Mutating a minibinder against adenosylmethionine decarboxylase

Our target was adenosylmethionine decarboxylase, an enzyme of polyamine biosynthesis, from an unclassified Candidatus Gracilibacteria organism. The sequence used may be just one domain of it.

Target sequence: MKGTHIISDLKEINFKNLKLDEKALKDFLSEIISKNGLTELGNYYHTFGKNNEITAVVALAESHISIHTWPEFSYVSLDIFVCNLKNDNSQKAKNIFYEILKFFGCKKYDYKELKRII

The starting design was a 70-residue minibinder: NTEERYEEFARKNGLEDDEDAEFLFYPSEIMGLSDAQIERAVEIYKQNPDMDVDELFALIDRIIEEAQAQ

Predicted complex (target, then binder):
């Protein structure tokens, strides 16, 4: 089994300008998952009322995306894992990462890409 | 690693202190653009140095789209 795991810390996010809520994030993630030909199996979204932090976990066919927002720190933690039963889903993971950067208007981030091999 | 590749790229192009050039480089390399394609984006950026983040993304999108048309 092969896969691409992207781990990123998104920094200096302007949450005031973004006006993010669960519906906006869910609609965006569903759209980019479908656009990249991935199959969404289920999701879980939770908003913490104290700081309006959102935890999002989206289950894909043998894969996942997780996003945790921290408005009080202008920060988002991001995990994207795509598993490839036939061939190259690594570009799909990168496409999704790039779309997430655009969604958050993010110029400053750390990026790590791990290969998963059996 | 990507950080070492950026440092070499920045030195080659005289961009060591330009955070917008750094921003152009990392998404472009992640998306698989060649050094020549990234340098083309840098040339456009140098002609328009006050781009905001939306304009920088649009520049990256343009270069990605041109790469896919080949």
């Amino acid at each position: 089994m092969k896969g691409t795991h992207i781990i990123s810390d998104l920094k200096e996010i302007n949450f005031k300008n973004l006006k993010l809520d669960e519906k906006a994030l869910k609609d965006f993630l569903s759209e980019i998952i479908s656009k990249n030909g991935l199959t969404e199996l289920g999701n879980y979204y939770h908003t913490f009322g104290k700081n309006n932090e959102i935890t999002a976990v989206v289950a894909l066919a043998e894969s996942h995306i997780s996003i945790h927002t921290w408005p009080e720190f202008s920060y988002v933690s991001l995990d994207i894992f795509v598993c490839n039963l036939k061939n190259d889903n690594s570009q799909k993971a990168k496409n999704i990462f790039y779309e997430i950067l655009k969604f958050f208007g993010c110029k400053k981030y750390d990026y790590k890409e791990l290969k998963r091999i059996i | 690693n990507t950080e070492e590749r950026y440092e070499e790229f920045a030195r080659k192009n005289g961009l060591e202190d330009d955070e917008d050039a750094e921003f152009l480089f990392y998404p472009s390399e992640i998306m698989g653009l060649s050094d020549a394609q990234i340098e083309r984006a840098v040339e456009i950026y140098k002609q328009n140095p006050d781009m905001d983040v939306d304009e920088l993304f649009a520049l990256i999108d343009r270069i990605i789209e041109e790469a896919q048309a080949q």

The site ran along a target helix carrying K94, F97, Y98, L101 and K102, through a loop at G105 to K107, and into a strand carrying Y109 and Y111. The binder faced this mix of aromatic rings and lysines with its second and fourth helices. Every structure and binding effect you will meet here was computed, and none was measured. A script chose the mutations, applying them each round to the best design so far, which I will call the working design.

Round 1. We began with E43S, in the binder's third helix, where the glutamate had no steady contact with the target. Predicted binding after E43S was stronger. The serine made no steady contact either, so the interface offered no explanation. E43S entered the working design.

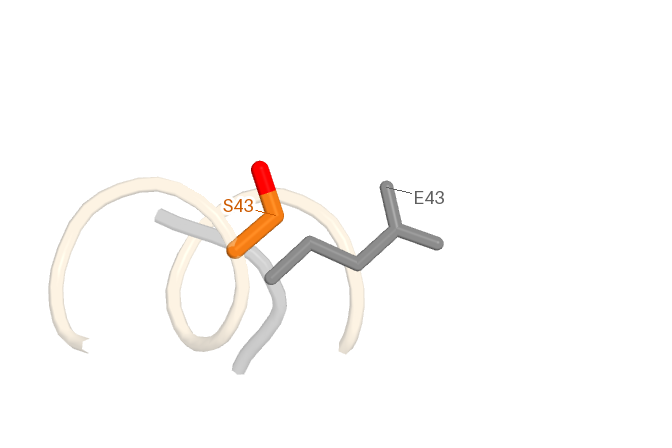
E43S, with no target residue near enough to draw; close-ups show the old side chain in gray, the new one in orange and target residues in blue. Only one of the repeated predictions is pictured each time, with dashes for its possible hydrogen bonds; the discussion ignores those that don't recur across predictions.

Round 2. Next came I30F+V53H+I60R. In the second helix, I30 lay against target K94, F97, Y109 and Y111; in the fourth, V53 touched target G105 and K107, and I60 rested on target Y98. Next to the working design, this variant was predicted to bind far worse. It had no reliable docked position and was dropped. A larger ring may have crowded the aromatic patch, or arginine may have been unwelcome near the target's lysines, but we could not separate the causes.

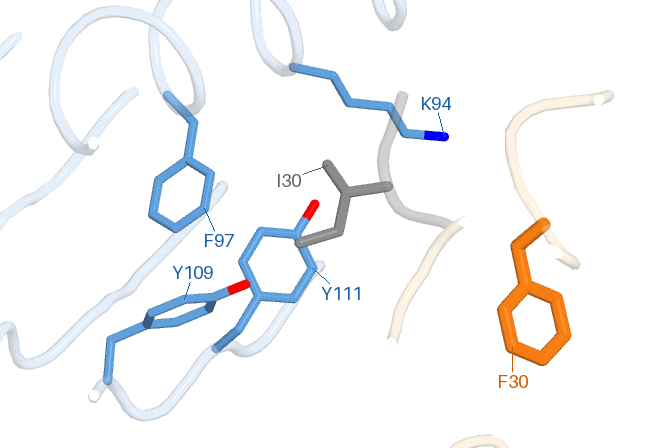
I30F by target K94, F97, Y109 and Y111, with the variant laid onto the earlier design's pose.

Round 3. Y26Q changed a second-helix tyrosine that only grazed target Y109. It greatly weakened predicted affinity, leaving no trustworthy placement for the binder, and was not kept. So faint a contact did not account for so large a loss.

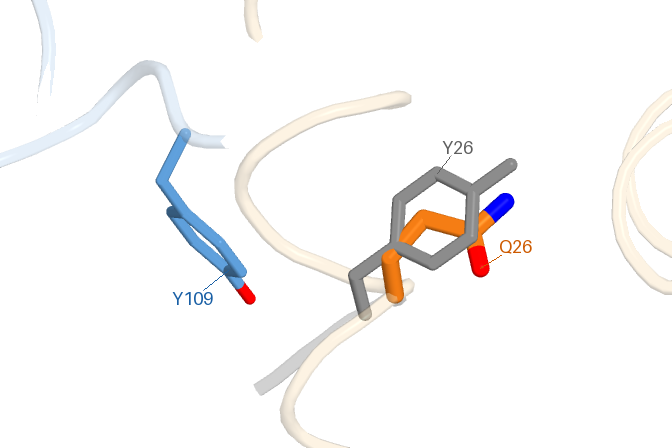
Y26Q by target Y109, with the variant laid onto the earlier design's pose.

Round 4. D20Y+M31S+D61K altered both contacting helices. D20 formed a salt bridge with target K107, and M31 leaned on target N95 and Y98. D61 packed against target Y98 and K102, hydrogen-bonding to the first and forming a salt bridge with the second. The model said these mutations severely weakened the interface. No convincing complex emerged, and we kept none of them. Removing both acids and setting a lysine opposite a lysine was a plausible cause, though shortening M31 could also have contributed.

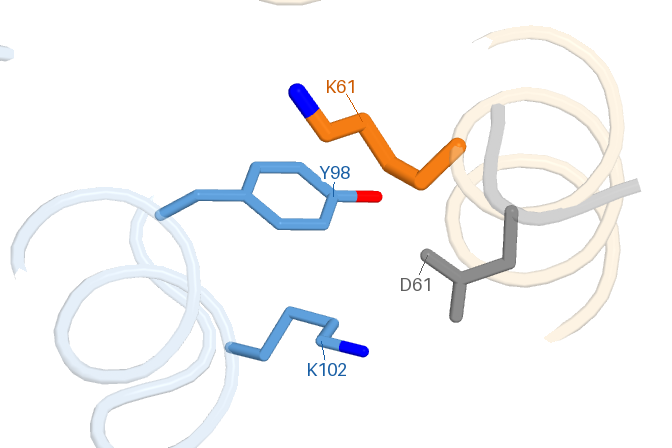
D61K by target Y98 and K102, with the variant laid onto the earlier design's pose.

Round 5. I30V took one carbon from the isoleucine that sat against target K94, F97, Y109 and Y111. When it was introduced, the predicted complex was weaker. Valine still touched K94 and Y111 but lost F97 and Y109, suggesting that this aromatic patch needed isoleucine's extra reach. I30 stayed.

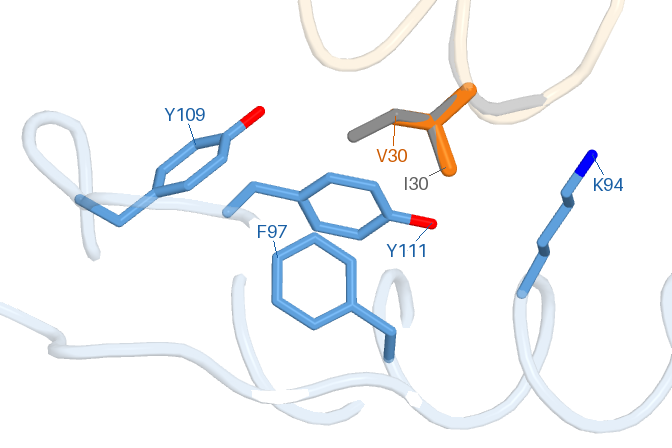
I30V with target K94, F97, Y109 and Y111.

Round 6. D20E lengthened the second-helix acid that paired with target K107. Binding after D20E was computed to be stronger. The glutamate made the same salt bridge, so the contacts alone did not explain the gain. It may have reached the lysine more comfortably, and glutamate generally suits a helix better than aspartate. D20E joined E43S in the working design.

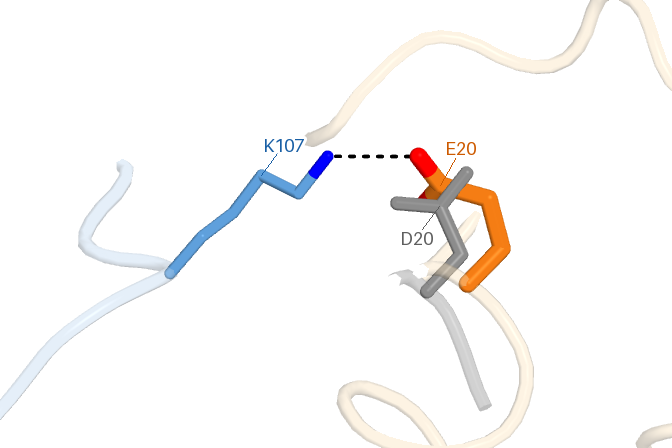
D20E with target K107.

Round 7. We then tried P27I+M31R+V53S. P27 rested on target Y98, M31 on target N95 and Y98, and V53 on target G105 and K107. Compared with the working design, the variant was expected to bind about equally well. Much had shifted nonetheless. I27 touched target F97 as well as Y98; R31 left Y98, lay along target K94 and hydrogen-bonded to N95; and S53 hydrogen-bonded to K107. Elsewhere, binder E19 gained a salt bridge to target K108 and binder F23 reached target L101 and Y109, while binder I30 lost F97. Gains and losses may have cancelled, and the working design stood.

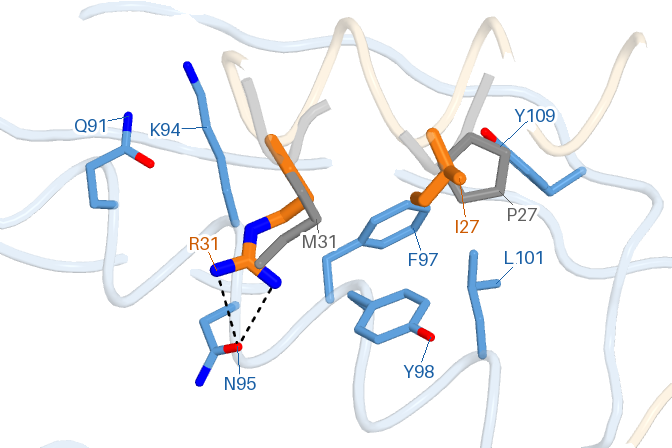
M31R and P27I with target Q91, K94, N95, F97, Y98, L101 and Y109.

Round 8. F23H+M31K+I64T replaced hydrophobic side chains with more polar ones. F23 lay against target K107, M31 against target N95 and Y98, and I64, in the fourth helix, against Y98. Together the mutations sharply lowered predicted affinity. The binder could not be placed with confidence, and the variant was discarded. Losing nonpolar cover over Y98 and the stem of K107 was a likely reason, though no single mutation could be blamed.

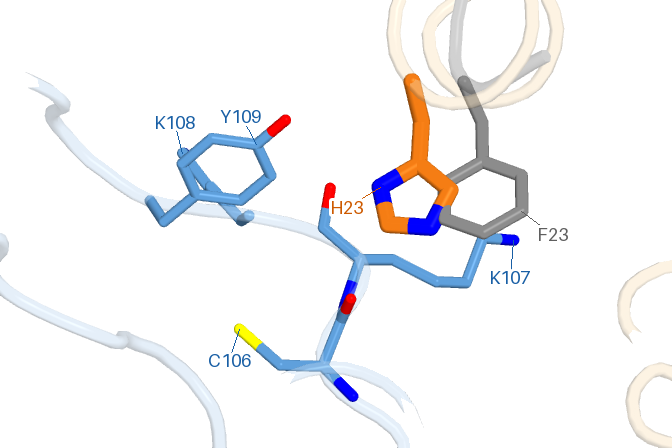
F23H by target C106, K107, K108 and Y109, with the variant laid onto the earlier design's pose.

Round 9. In M31S+F57W+I60L, all the old residues touched target Y98, and M31 also met target N95. F57, in the fourth helix, made a backbone hydrogen bond with Y98 and nestled against target L101, K102 and G105. According to the model, the interface became far weaker. With no dependable pose to inspect, we could only suspect that tryptophan was too bulky or serine too small, and the leucine might also have mattered. Nothing was carried forward.

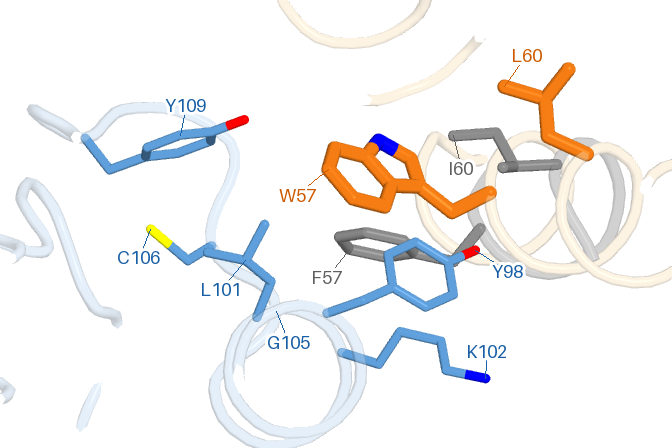
F57W and I60L by target Y98, L101, K102, G105, C106 and Y109, with the variant laid onto the earlier design's pose.

Round 10. I60L was now tested alone, moving the branch point of a side chain that packed on target Y98. With this mutation in place, the modelled complex was much weaker. Again no credible pose appeared, and I60 stayed. The contacts did not explain such a response to a conservative swap, but it meant that round 9 could not be pinned on tryptophan or serine.

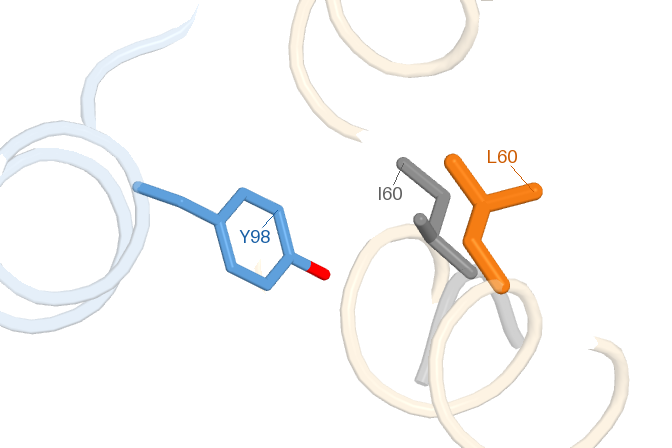
I60L by target Y98, with the variant laid onto the earlier design's pose.

Round 11. The mutations here were Y26Q+P27T+I60L. Y26 brushed target Y109, while P27 and I60 both lay on target Y98. Predicted binding afterwards was far stronger, and all three entered the working design. Q26 now packed on Y109. T27 kept Y98 and hydrogen-bonded to Y109, including through the backbone, and L60 still rested on Y98. Binder F23 also gained Y109, binder M31 moved from target N95 to K94, binder V53 lost target K107, and binder E19 came near the like-charged target E12. Recall that Y26Q and I60L had each fared very badly alone. Threonine offers a hydroxyl and a backbone NH, both absent in proline, and may have anchored the helix to the target strand in a way that accommodated the other mutations. But P27T was never tested alone, so the credit belonged to the combination.

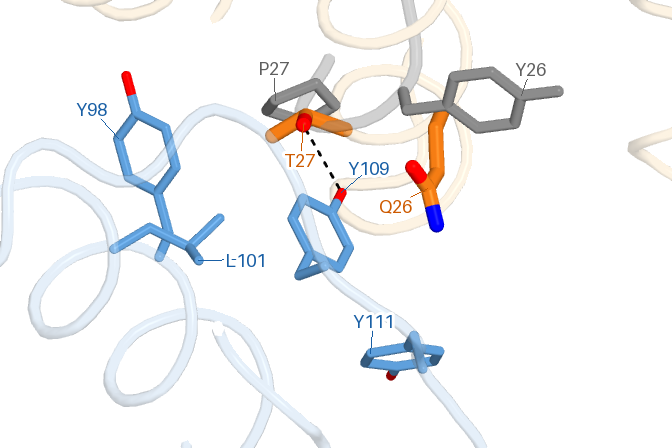
P27T and Y26Q with target Y98, L101, Y109 and Y111.

Round 12. M31L replaced the methionine that now spanned target K94 and Y98. Beside the working design, the variant was predicted to bind about as well. Leucine kept Y98 but not K94, and binder D61 lost its packing and backbone hydrogen bond with Y98. Those particular contacts seemed dispensable here. We retained M31.

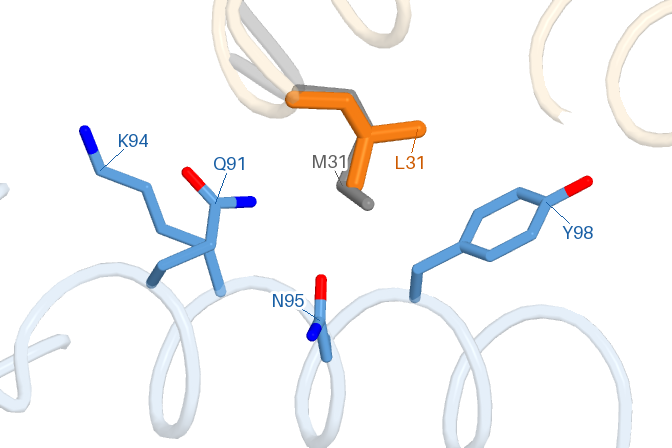
M31L with target Q91, K94, N95 and Y98.

Round 13. Then came E20D+M31L+L56I. E20 packed against target K107 and formed a salt bridge with it, M31 touched target K94 and Y98, and L56, in the fourth helix, skimmed K107. The set left expected affinity roughly as it was. D20 and I56 reproduced the old contacts, while L31 kept Y98 and traded K94 for a backbone hydrogen bond with target Q91. Binder V53 regained K107 and binder E19 moved clear of target E12, but binder F57 lost target C106 and binder D61 lost its backbone bond with Y98. In this setting either acid appeared to serve at position 20. The working design was unchanged.

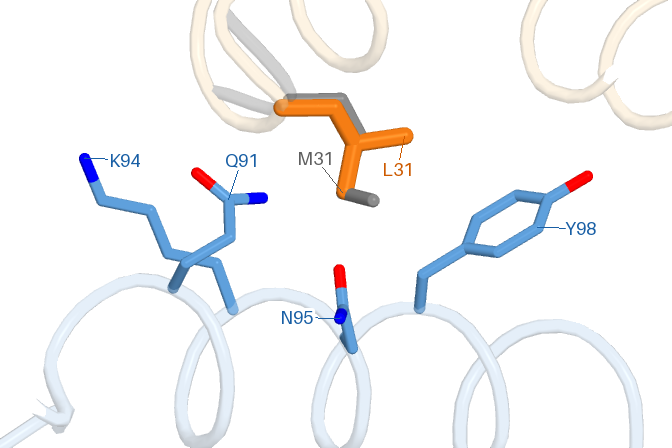
M31L with target Q91, K94, N95 and Y98.

Round 14. We moved to Q26E+V53I+F57L. Q26 lay on target Y109 and V53 on target G105, while F57 spread across target Y98, L101, K102, G105 and C106. The model said the mutations weakened the interface. E26 hardly reached Y109, and I53 added target K107. L57 kept the backbone hydrogen bond with Y98 but packed only on K102. Leucine probably could not fill the space the ring had occupied, although the other mutations may have shared the blame. The variant was set aside.

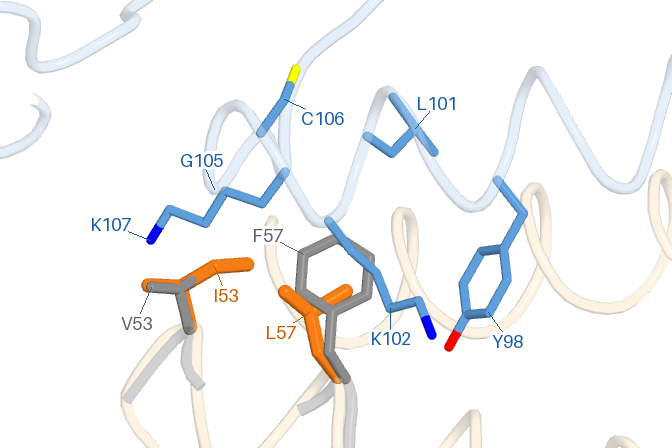
F57L and V53I with target Y98, L101, K102, G105, C106 and K107.

Round 15. E65A removed a fourth-helix acid that had no lasting contact with the target. Once it was introduced, the predicted complex was essentially no different. Alanine made no steady contact either, consistent with a position outside the interface, and E65 stayed.

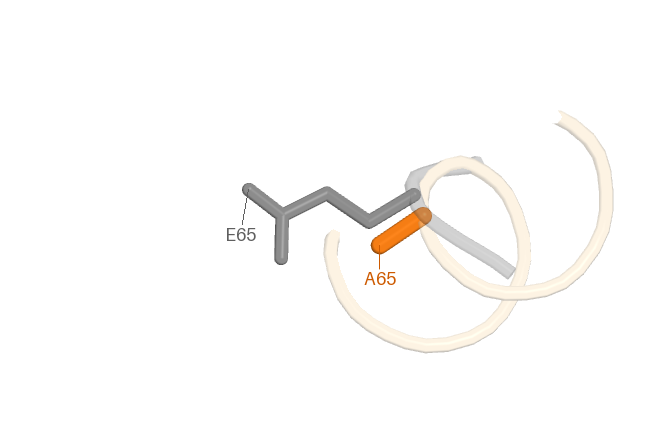
E65A, with no target residue near enough to draw.

Round 16. K46G stripped the side chain from a third-helix lysine that did not steadily touch the target. Computed binding after K46G was about the same. Glycine also stayed out of contact, and its usual cost to helix stability was not evident in this result. We kept K46.

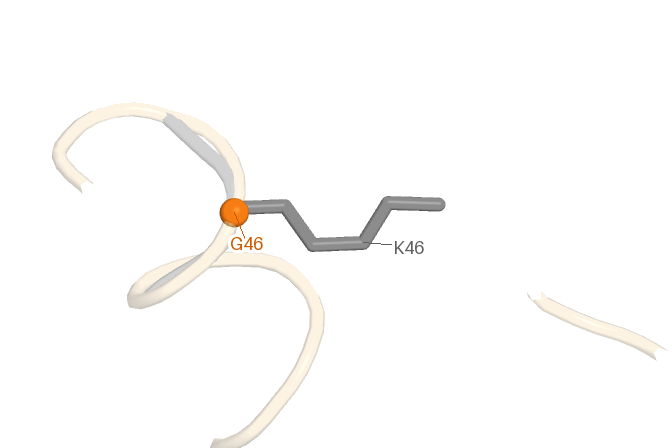
K46G, with no target residue near enough to draw.

The best design overall was the one from round 11, carrying D20E+Y26Q+P27T+E43S+I60L. It was predicted to bind far better than the start, with a confidently modelled interface.

Final sequence: NTEERYEEFARKNGLEDDEEAEFLFQTSEIMGLSDAQIERAVSIYKQNPDMDVDELFALLDRIIEEAQAQ

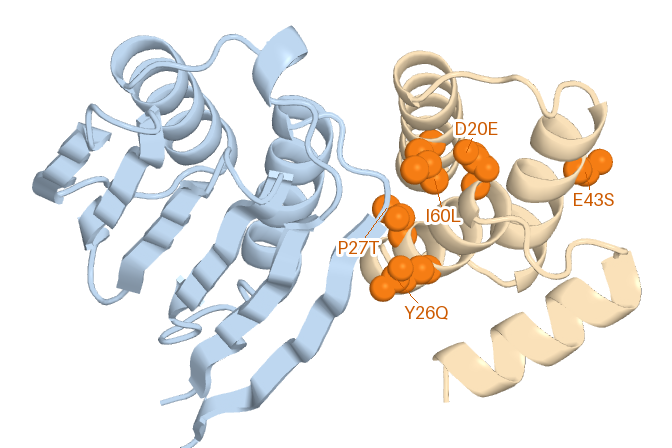
The whole final complex, with the target in pale blue, the binder in pale orange and the side chains that differ from the start as orange spheres.

So what did this target want from a binder? The predictions favored mostly nonpolar cover around target Y98, supplied by binder M31, F57, L60 and I64, with leucine also tolerated at 31. They favored phenylalanine at 57, where the target's helix met its loop, and isoleucine at 30, long enough to reach target F97, Y109 and Y111. At target Y109, the best arrangement combined packing from binder F23 and Q26 with hydrogen bonds from binder T27. Acids at binder positions 20 and 61 complemented target K107 and K102.

The predictions argued against shortening I30 and, less directly because the mutations came in groups, against shrinking F57, removing those acids or making several hydrophobic contacts polar at once. They also argued against taking Q26 or L60 in isolation: both were favored only as a set with T27.